# Mutations in a minibinder against Immediate-early protein 2

The target was Immediate-early protein 2 from Streptomyces.

Target sequence: MPDYDALMPVIRIVHRTFLPPSEAWLRLTDWERHGAQVPLTRTIVTTAPPNGAGTVFTARTGVGRITFDDPMEVVLWQPPTPGAPGTPGLVRLEKRGRTVTGWAEIEVRPVPAGGSEVHWRESLRVRPLPRFLDPLVTAAGRVFFGRALRGLLRP

Starting binder sequence: NKKLIKKLTKKLIKYIKKIAPLIAKAVKIQSKMQATAAAGPSAANLAELAKLEAQLDKTFFPFEEQIGKFLVTLEKWKDAVEEEEKAERANN

Backbone model:
């Protein structure tokens, strides 16, 4: 595992929203809408609804017939629960392809004053790219995941 | 074959050199948005976030174009490398 575990930093993005945890969760786990937030990308869910552990979807990025696939599997699915205290939502994705390796986590924390605090954590490696580009890949990821969060959570 | 790989590699580097400053600009804009959002949801801050988002969108237009060109060139590069490796195996 020389390319994956030891060498890629974790991208960490925190975003505050007025949306309650259940609404934020539904938006963030609507996998088909994630692709619209990333250039040249669409999302294809290949498993039957409902979403949950075992859901598989592919982020397909491409121009015309030239495509790069980033298939992902939901390996942890814990929707937020209401209450005092409520419990945070947590979903973990494992990347299952050869081109893009890594993982992602999205956590939706209730805020006592109202709304939600969303934590997006992700680590990825784009294997065809030389290693000296890894910092650029990480920086691009931070921008794109940040934009995706804002787009999915927009009121 | 090896000449094609070298030519395509030069193109990939050229596109990266165009992409990198666009990403750096986008990172700076996103940092400003994060700071503005942390200051609270006042009308002034919401207006500033809208301005910053428009600036970020302007950065993404040329970025999307360069990524497209990079991806096309990357696929040609992958094909050329695979063909060179296949030819080398056939000769050995």
């Amino acid at each position: 595992m020389p390319d994956y575990d030891a060498l890629m930093p974790v991208i960490r993005i925190v975003h505050r929203t007025f949306l309650p945890p259940s609404e934020a969760w539904l938006r963030l786990t609507d996998w088909e809408r994630h692709g619209a937030q990333v250039p040249l990308t669409r999302t294809i869910v290949t498993t039957a609804p409902p979403n949950g552990a075992g859901t598989v979807f592919t982020a397909r990025t491409g121009v015309g017939r030239i495509t790069f696939d980033d298939p992902m599997e939901v390996v942890l699915w814990q929707p937020p629960t209401p209450g005092a205290p409520g419990t945070p939502g947590l979903v973990r994705l494992e990347k299952r392809g050869r081109t893009v390796t890594g993982w992602a986590e999205i956590e939706v924390r209730p805020v006592p004053a109202g709304g939600s605090e969303v934590h997006w954590r992700e680590s990825l490696r784009v294997r065809p790219l030389p290693r000296f580009l890894d910092p650029l890949v990480t920086a691009a990821g931070r921008v794109f995941f940040g934009r995706a969060l804002r787009g999915l959570l927009r009121p | 074959n090896k000449k094609l790989i070298k030519k395509l590699t030069k193109k990939l580097i050229k596109y990266i050199k165009k992409i990198a400053p666009l990403i750096a600009k986008a990172v700076k804009i996103q940092s400003k948005m994060q700071a503005t959002a942390a200051a609270g949801p006042s009308a002034a801050n919401l207006a500033e976030l809208a301005k910053l988002e428009a600036q970020l969108d302007k950065t993404f237009f040329p970025f999307e174009e360069q990524i497209g060109k990079f991806l096309v060139t990357l696929e040609k590069w992958k094909d050329a490398v695979e063909e060179e490796e296949k030819a080398e195996r056939a000769n050995n």

All structures and binding outcomes were computed predictions, not measurements.

## F60S

With F60S in helix 2, the binder was predicted to bind far more weakly than the starting design, which remained the baseline. F60 had rested against target P39, V143, F144 and R147, whereas serine only grazed R147. The small polar side chain probably left this largely hydrophobic patch uncovered.

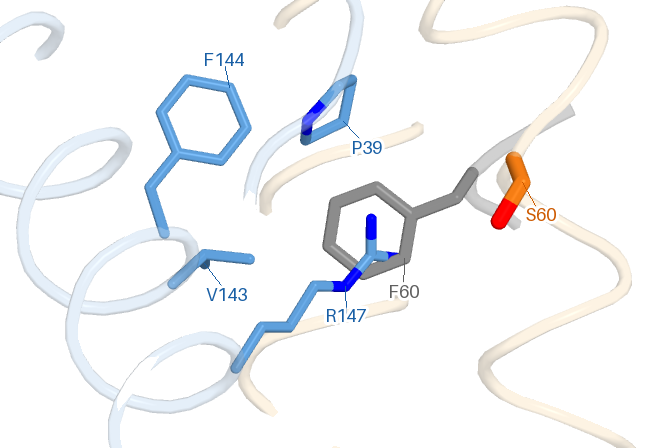
Binder mutation F60S, with the old side chain in gray, the new one in orange and target P39, V143, F144 and R147 in blue. Each close-up shows one of several predicted models, with close polar atoms joined by dashes; the description keeps to bonds found in a majority of the models.

## A20M

A20M, in helix 1, weakened predicted binding and was dropped. Like alanine, methionine only brushed target L136. Elsewhere, binder I23 moved from target L136 toward V143, and binder Q30 lost its hydrogen bonds to target R142 and R150, although new ones formed to the target backbone. The added bulk may have disturbed its neighbors without improving packing.

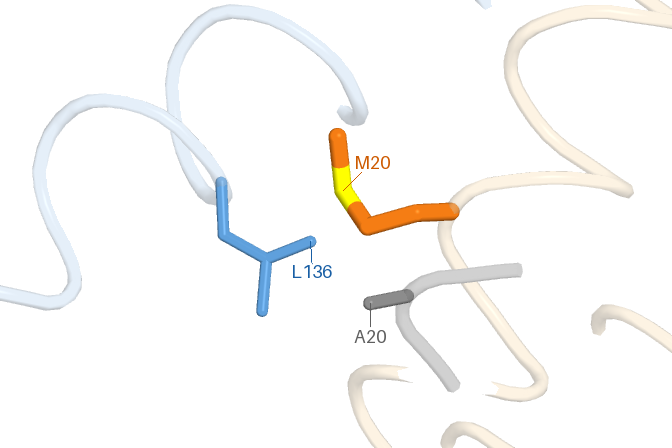
Binder mutation A20M beside target L136.

## I67V

The design carrying I67V in helix 2 was predicted to bind more weakly, so isoleucine stayed. I67 had packed against target F144, but valine made no consistent contact with the target. One carbon shorter, it apparently could not reach the aromatic ring.

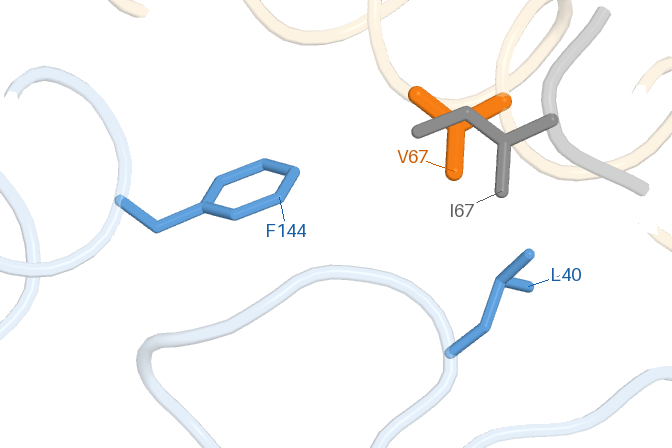
Binder mutation I67V with target L40 and F144.

## F60L

F60L gave a design predicted to bind far more tightly, and it became the baseline. Leucine kept phenylalanine's contacts with target V143, F144 and R147, while binder F63 took over the contact with target P39. Together with the serine result, this suggested that the site needed a substantial hydrophobic side chain but accommodated an aliphatic one better than a rigid ring.

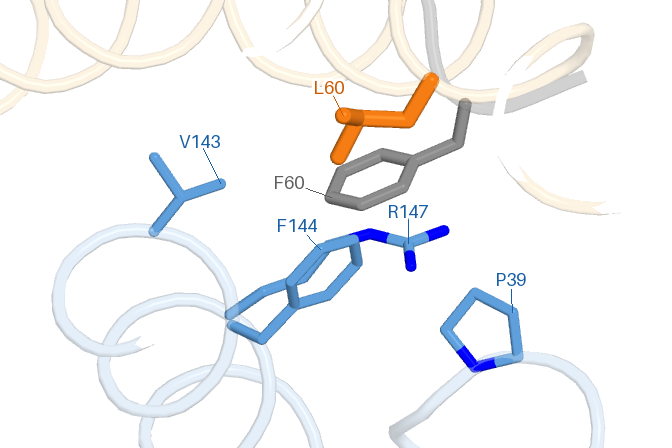
Binder mutation F60L with target P39, V143, F144 and R147.

## E64Q

Adding E64Q in helix 2 tightened predicted binding, and the mutation joined F60L in the baseline. Glutamate had lain against target P39 and L40. In a shifted pose, glutamine packed against target V38, P39, T61 and F144 and hydrogen-bonded to T41 and T61. A neutral side chain is less costly to bury than a carboxylate, which may have let it settle among these uncharged residues.

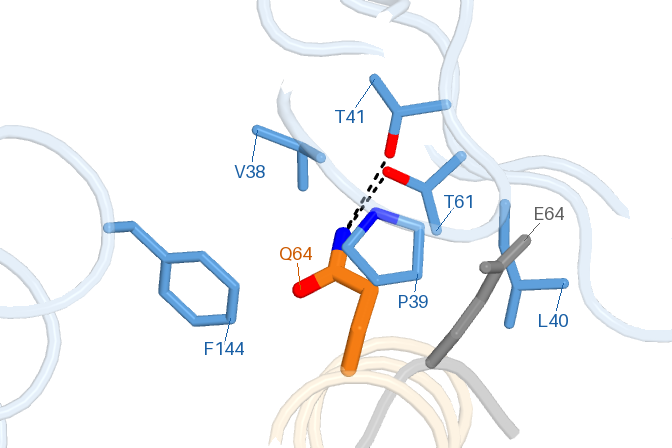
Binder mutation E64Q, with the old binder superimposed on the new pose, near target V38, P39, L40, T41, T61 and F144.

## Q30D

With Q30D in helix 1, the binder was predicted to bind more weakly, and the baseline stood. Glutamine had hydrogen-bonded to target R150 and the backbone of R142; aspartate formed salt bridges with both arginines and touched target V143. However, the pose shifted. Helix 1 gained contacts while binder L60, F61 and F63 lost theirs with target P39, L40 and A140, respectively, a loss that may have outweighed the gains.

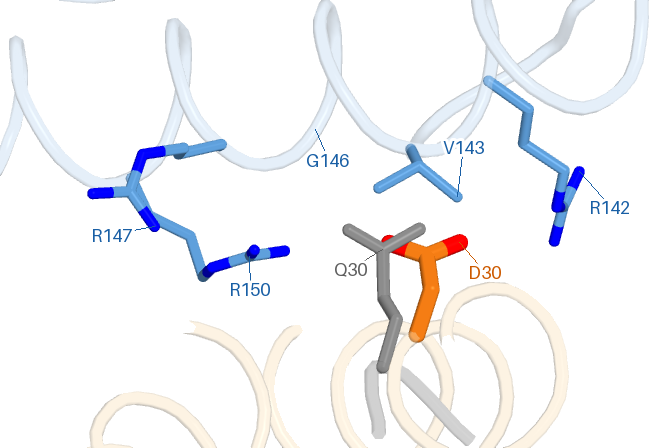
Binder mutation Q30D with target R142, V143 and R150.

## E65V

E65V, in helix 2, left predicted binding about the same and was not kept. Glutamate had packed against target L40, whereas valine only skimmed target L40 and V63. Binder Q64 exchanged its contact with target V38 for one with L40, perhaps compensating.

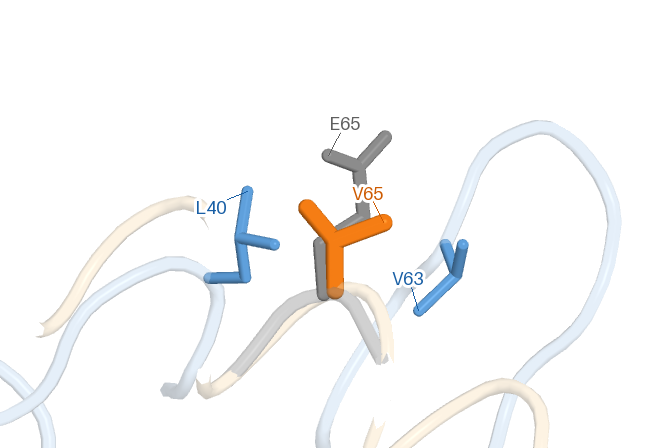
Binder mutation E65V near target L40 and V63.

## F63A

The F63A design, mutated in helix 2, was predicted to bind more tightly and became the baseline, retaining F60L and E64Q. Phenylalanine had contacted target A140 and F144, while alanine scarcely reached F144, so local contacts did not explain the gain. Removing the ring may have let the helices sit better: binder A20 now packed against target L136, and binder E53 gained a salt bridge with target R154.

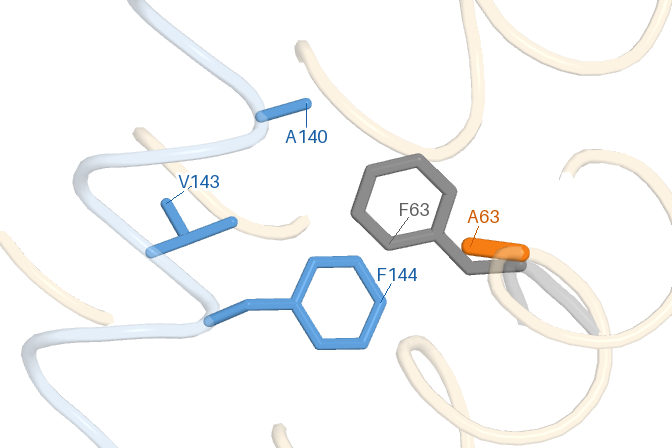
Binder mutation F63A with target A140, V143 and F144.

## K78M

Predicted binding was essentially unchanged by K78M in helix 2, and lysine was retained. It had hydrogen-bonded to target T99 and the R98 backbone and rested on P128, but its positive charge lay near that of R98. Methionine simply packed against target R98 and P128. Relief from repulsion may have offset the lost hydrogen bonds.

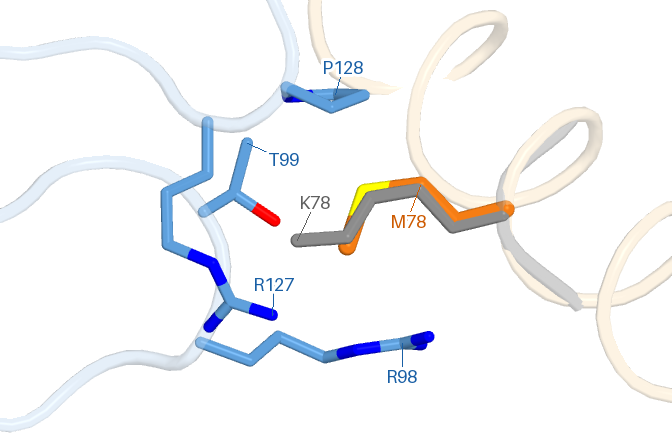
Binder mutation K78M near target R98, T99 and P128.

## Q64M

The Q64M design was predicted to bind about as tightly as the baseline, which kept glutamine. Methionine preserved the packing against target V38, P39, T61 and F144 without the hydrogen bonds to T41 and T61. The earlier gain over glutamate therefore probably owed more to packing and charge removal than to hydrogen bonding.

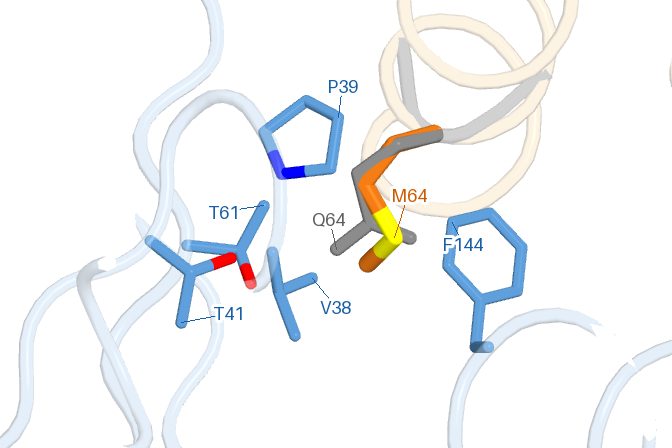
Binder mutation Q64M among target V38, P39, T41, T61 and F144.

## L74Q

L74Q, in helix 2, made little difference to predicted binding and was set aside. Both side chains lay against target T99 and P128, although the mutation cost binder K78 its hydrogen bond to T99. This contact apparently did not require a fully hydrophobic residue.

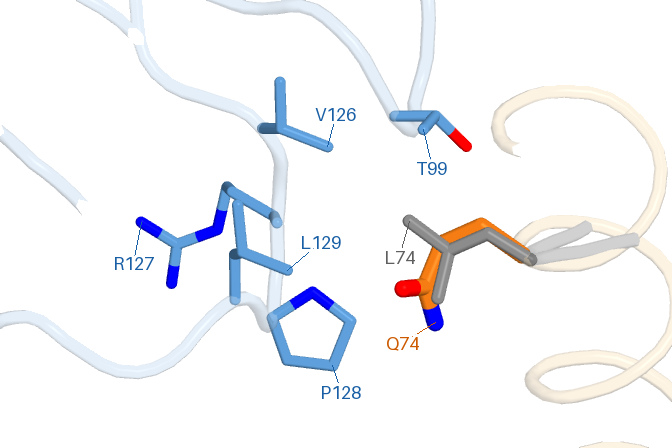
Binder mutation L74Q with target T99, P128 and L129.

## L60M

With L60M, predicted binding held level, and leucine stayed in the baseline. Methionine kept the contacts with target F144 and R147 and added V143, which binder Q30 ceased to pack against. The result again fitted a preference for a sizable, nonaromatic hydrophobic side chain.

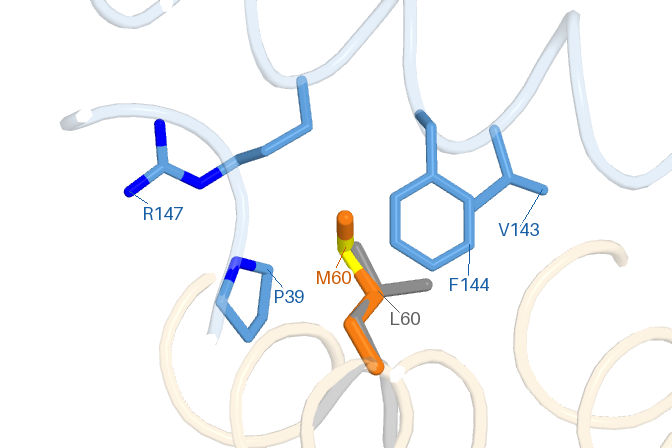
Binder mutation L60M with target P39, V143, F144 and R147.

## K78A

The K78A design was predicted to bind neither more tightly nor more weakly, and was not adopted. Alanine gave up lysine's hydrogen bonds and its packing against target P128, making only glancing contact with target R98. Since lysine, methionine and alanine fared alike, this position probably contributed little overall.

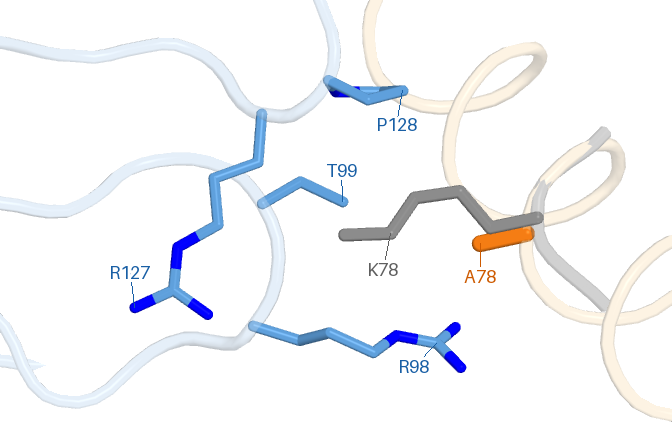
Binder mutation K78A near target R98, T99 and P128.

## Q30R

Q30R produced no clear change in predicted binding, so glutamine remained. Arginine lost the hydrogen bonds to target R150 and the R142 backbone and packed against target R142 and V143, placing like charges close together. That packing, with a firmer contact between binder A63 and target F144, may have balanced the cost.

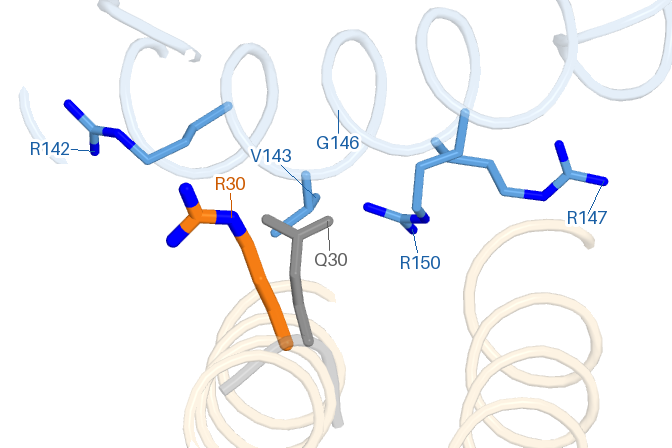
Binder mutation Q30R with target R142, V143 and R150.

## Q30D on the F63A baseline

When Q30D was made with F63A present, predicted binding stayed about the same, and the mutation was not carried forward. Aspartate kept the contact with target V143 and replaced glutamine's hydrogen bonds with a salt bridge to target R150. This time the pose held, suggesting that the earlier penalty reflected the rearrangement in that background more than aspartate itself.

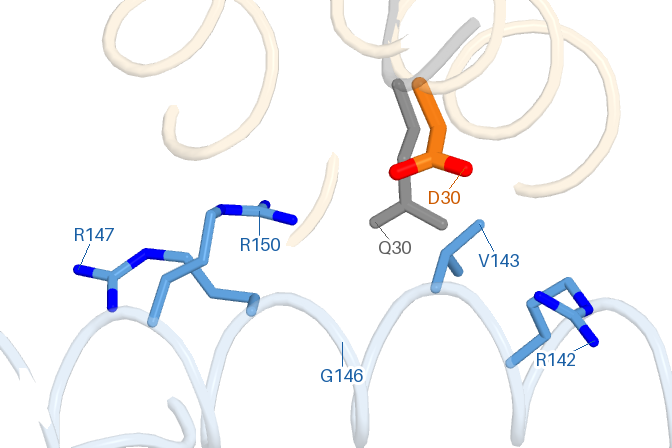
Binder mutation Q30D near target R142, V143, R147 and R150.

## F60L, F63A and E64Q together

The best design combined F60L, F63A and E64Q and was predicted to bind far more tightly than the start, with a confidently modelled interface.

Final binder sequence: NKKLIKKLTKKLIKYIKKIAPLIAKAVKIQSKMQATAAAGPSAANLAELAKLEAQLDKTLFPAQEQIGKFLVTLEKWKDAVEEEEKAERANN

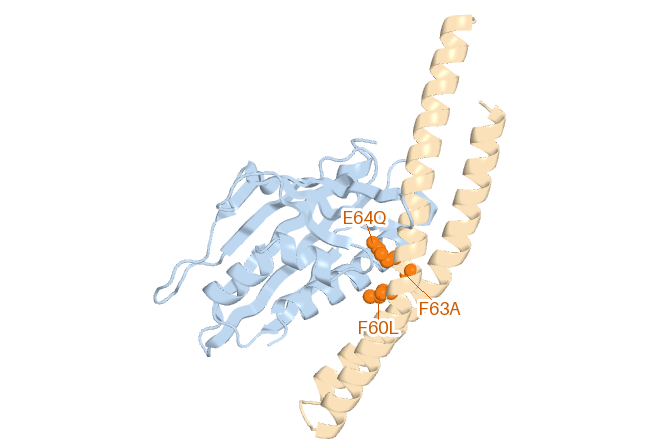
The final complex, with the target in pale blue, the binder in pale orange and the side chains changed by F60L, F63A and E64Q as orange spheres.

## What the target wanted from a binder

The predictions favored close, uncharged packing of binder helix 2 against the patch around target P39 and F144. On the binder, this meant leucine or methionine at position 60, alanine over phenylalanine at 63, neutral glutamine or methionine at 64, and isoleucine over valine at 67.

Around this core, binder I16, I19, I23, A26 and V27 covered the target helix face from L133 to V143, and binder L71 and V72 covered target F68. Acidic binder residues met target arginines: E53 and D57 paired with R147, and D79 and E82 with R98. These positions were not mutated, so their importance was inferred from contacts alone.

Binder positions 65, 74 and 78 tolerated the replacements tried, and neither charge improved on glutamine at 30. The predictions disfavored serine or phenylalanine at 60, glutamate at 64, a shortened side chain at 67 and the bulk of methionine at 20.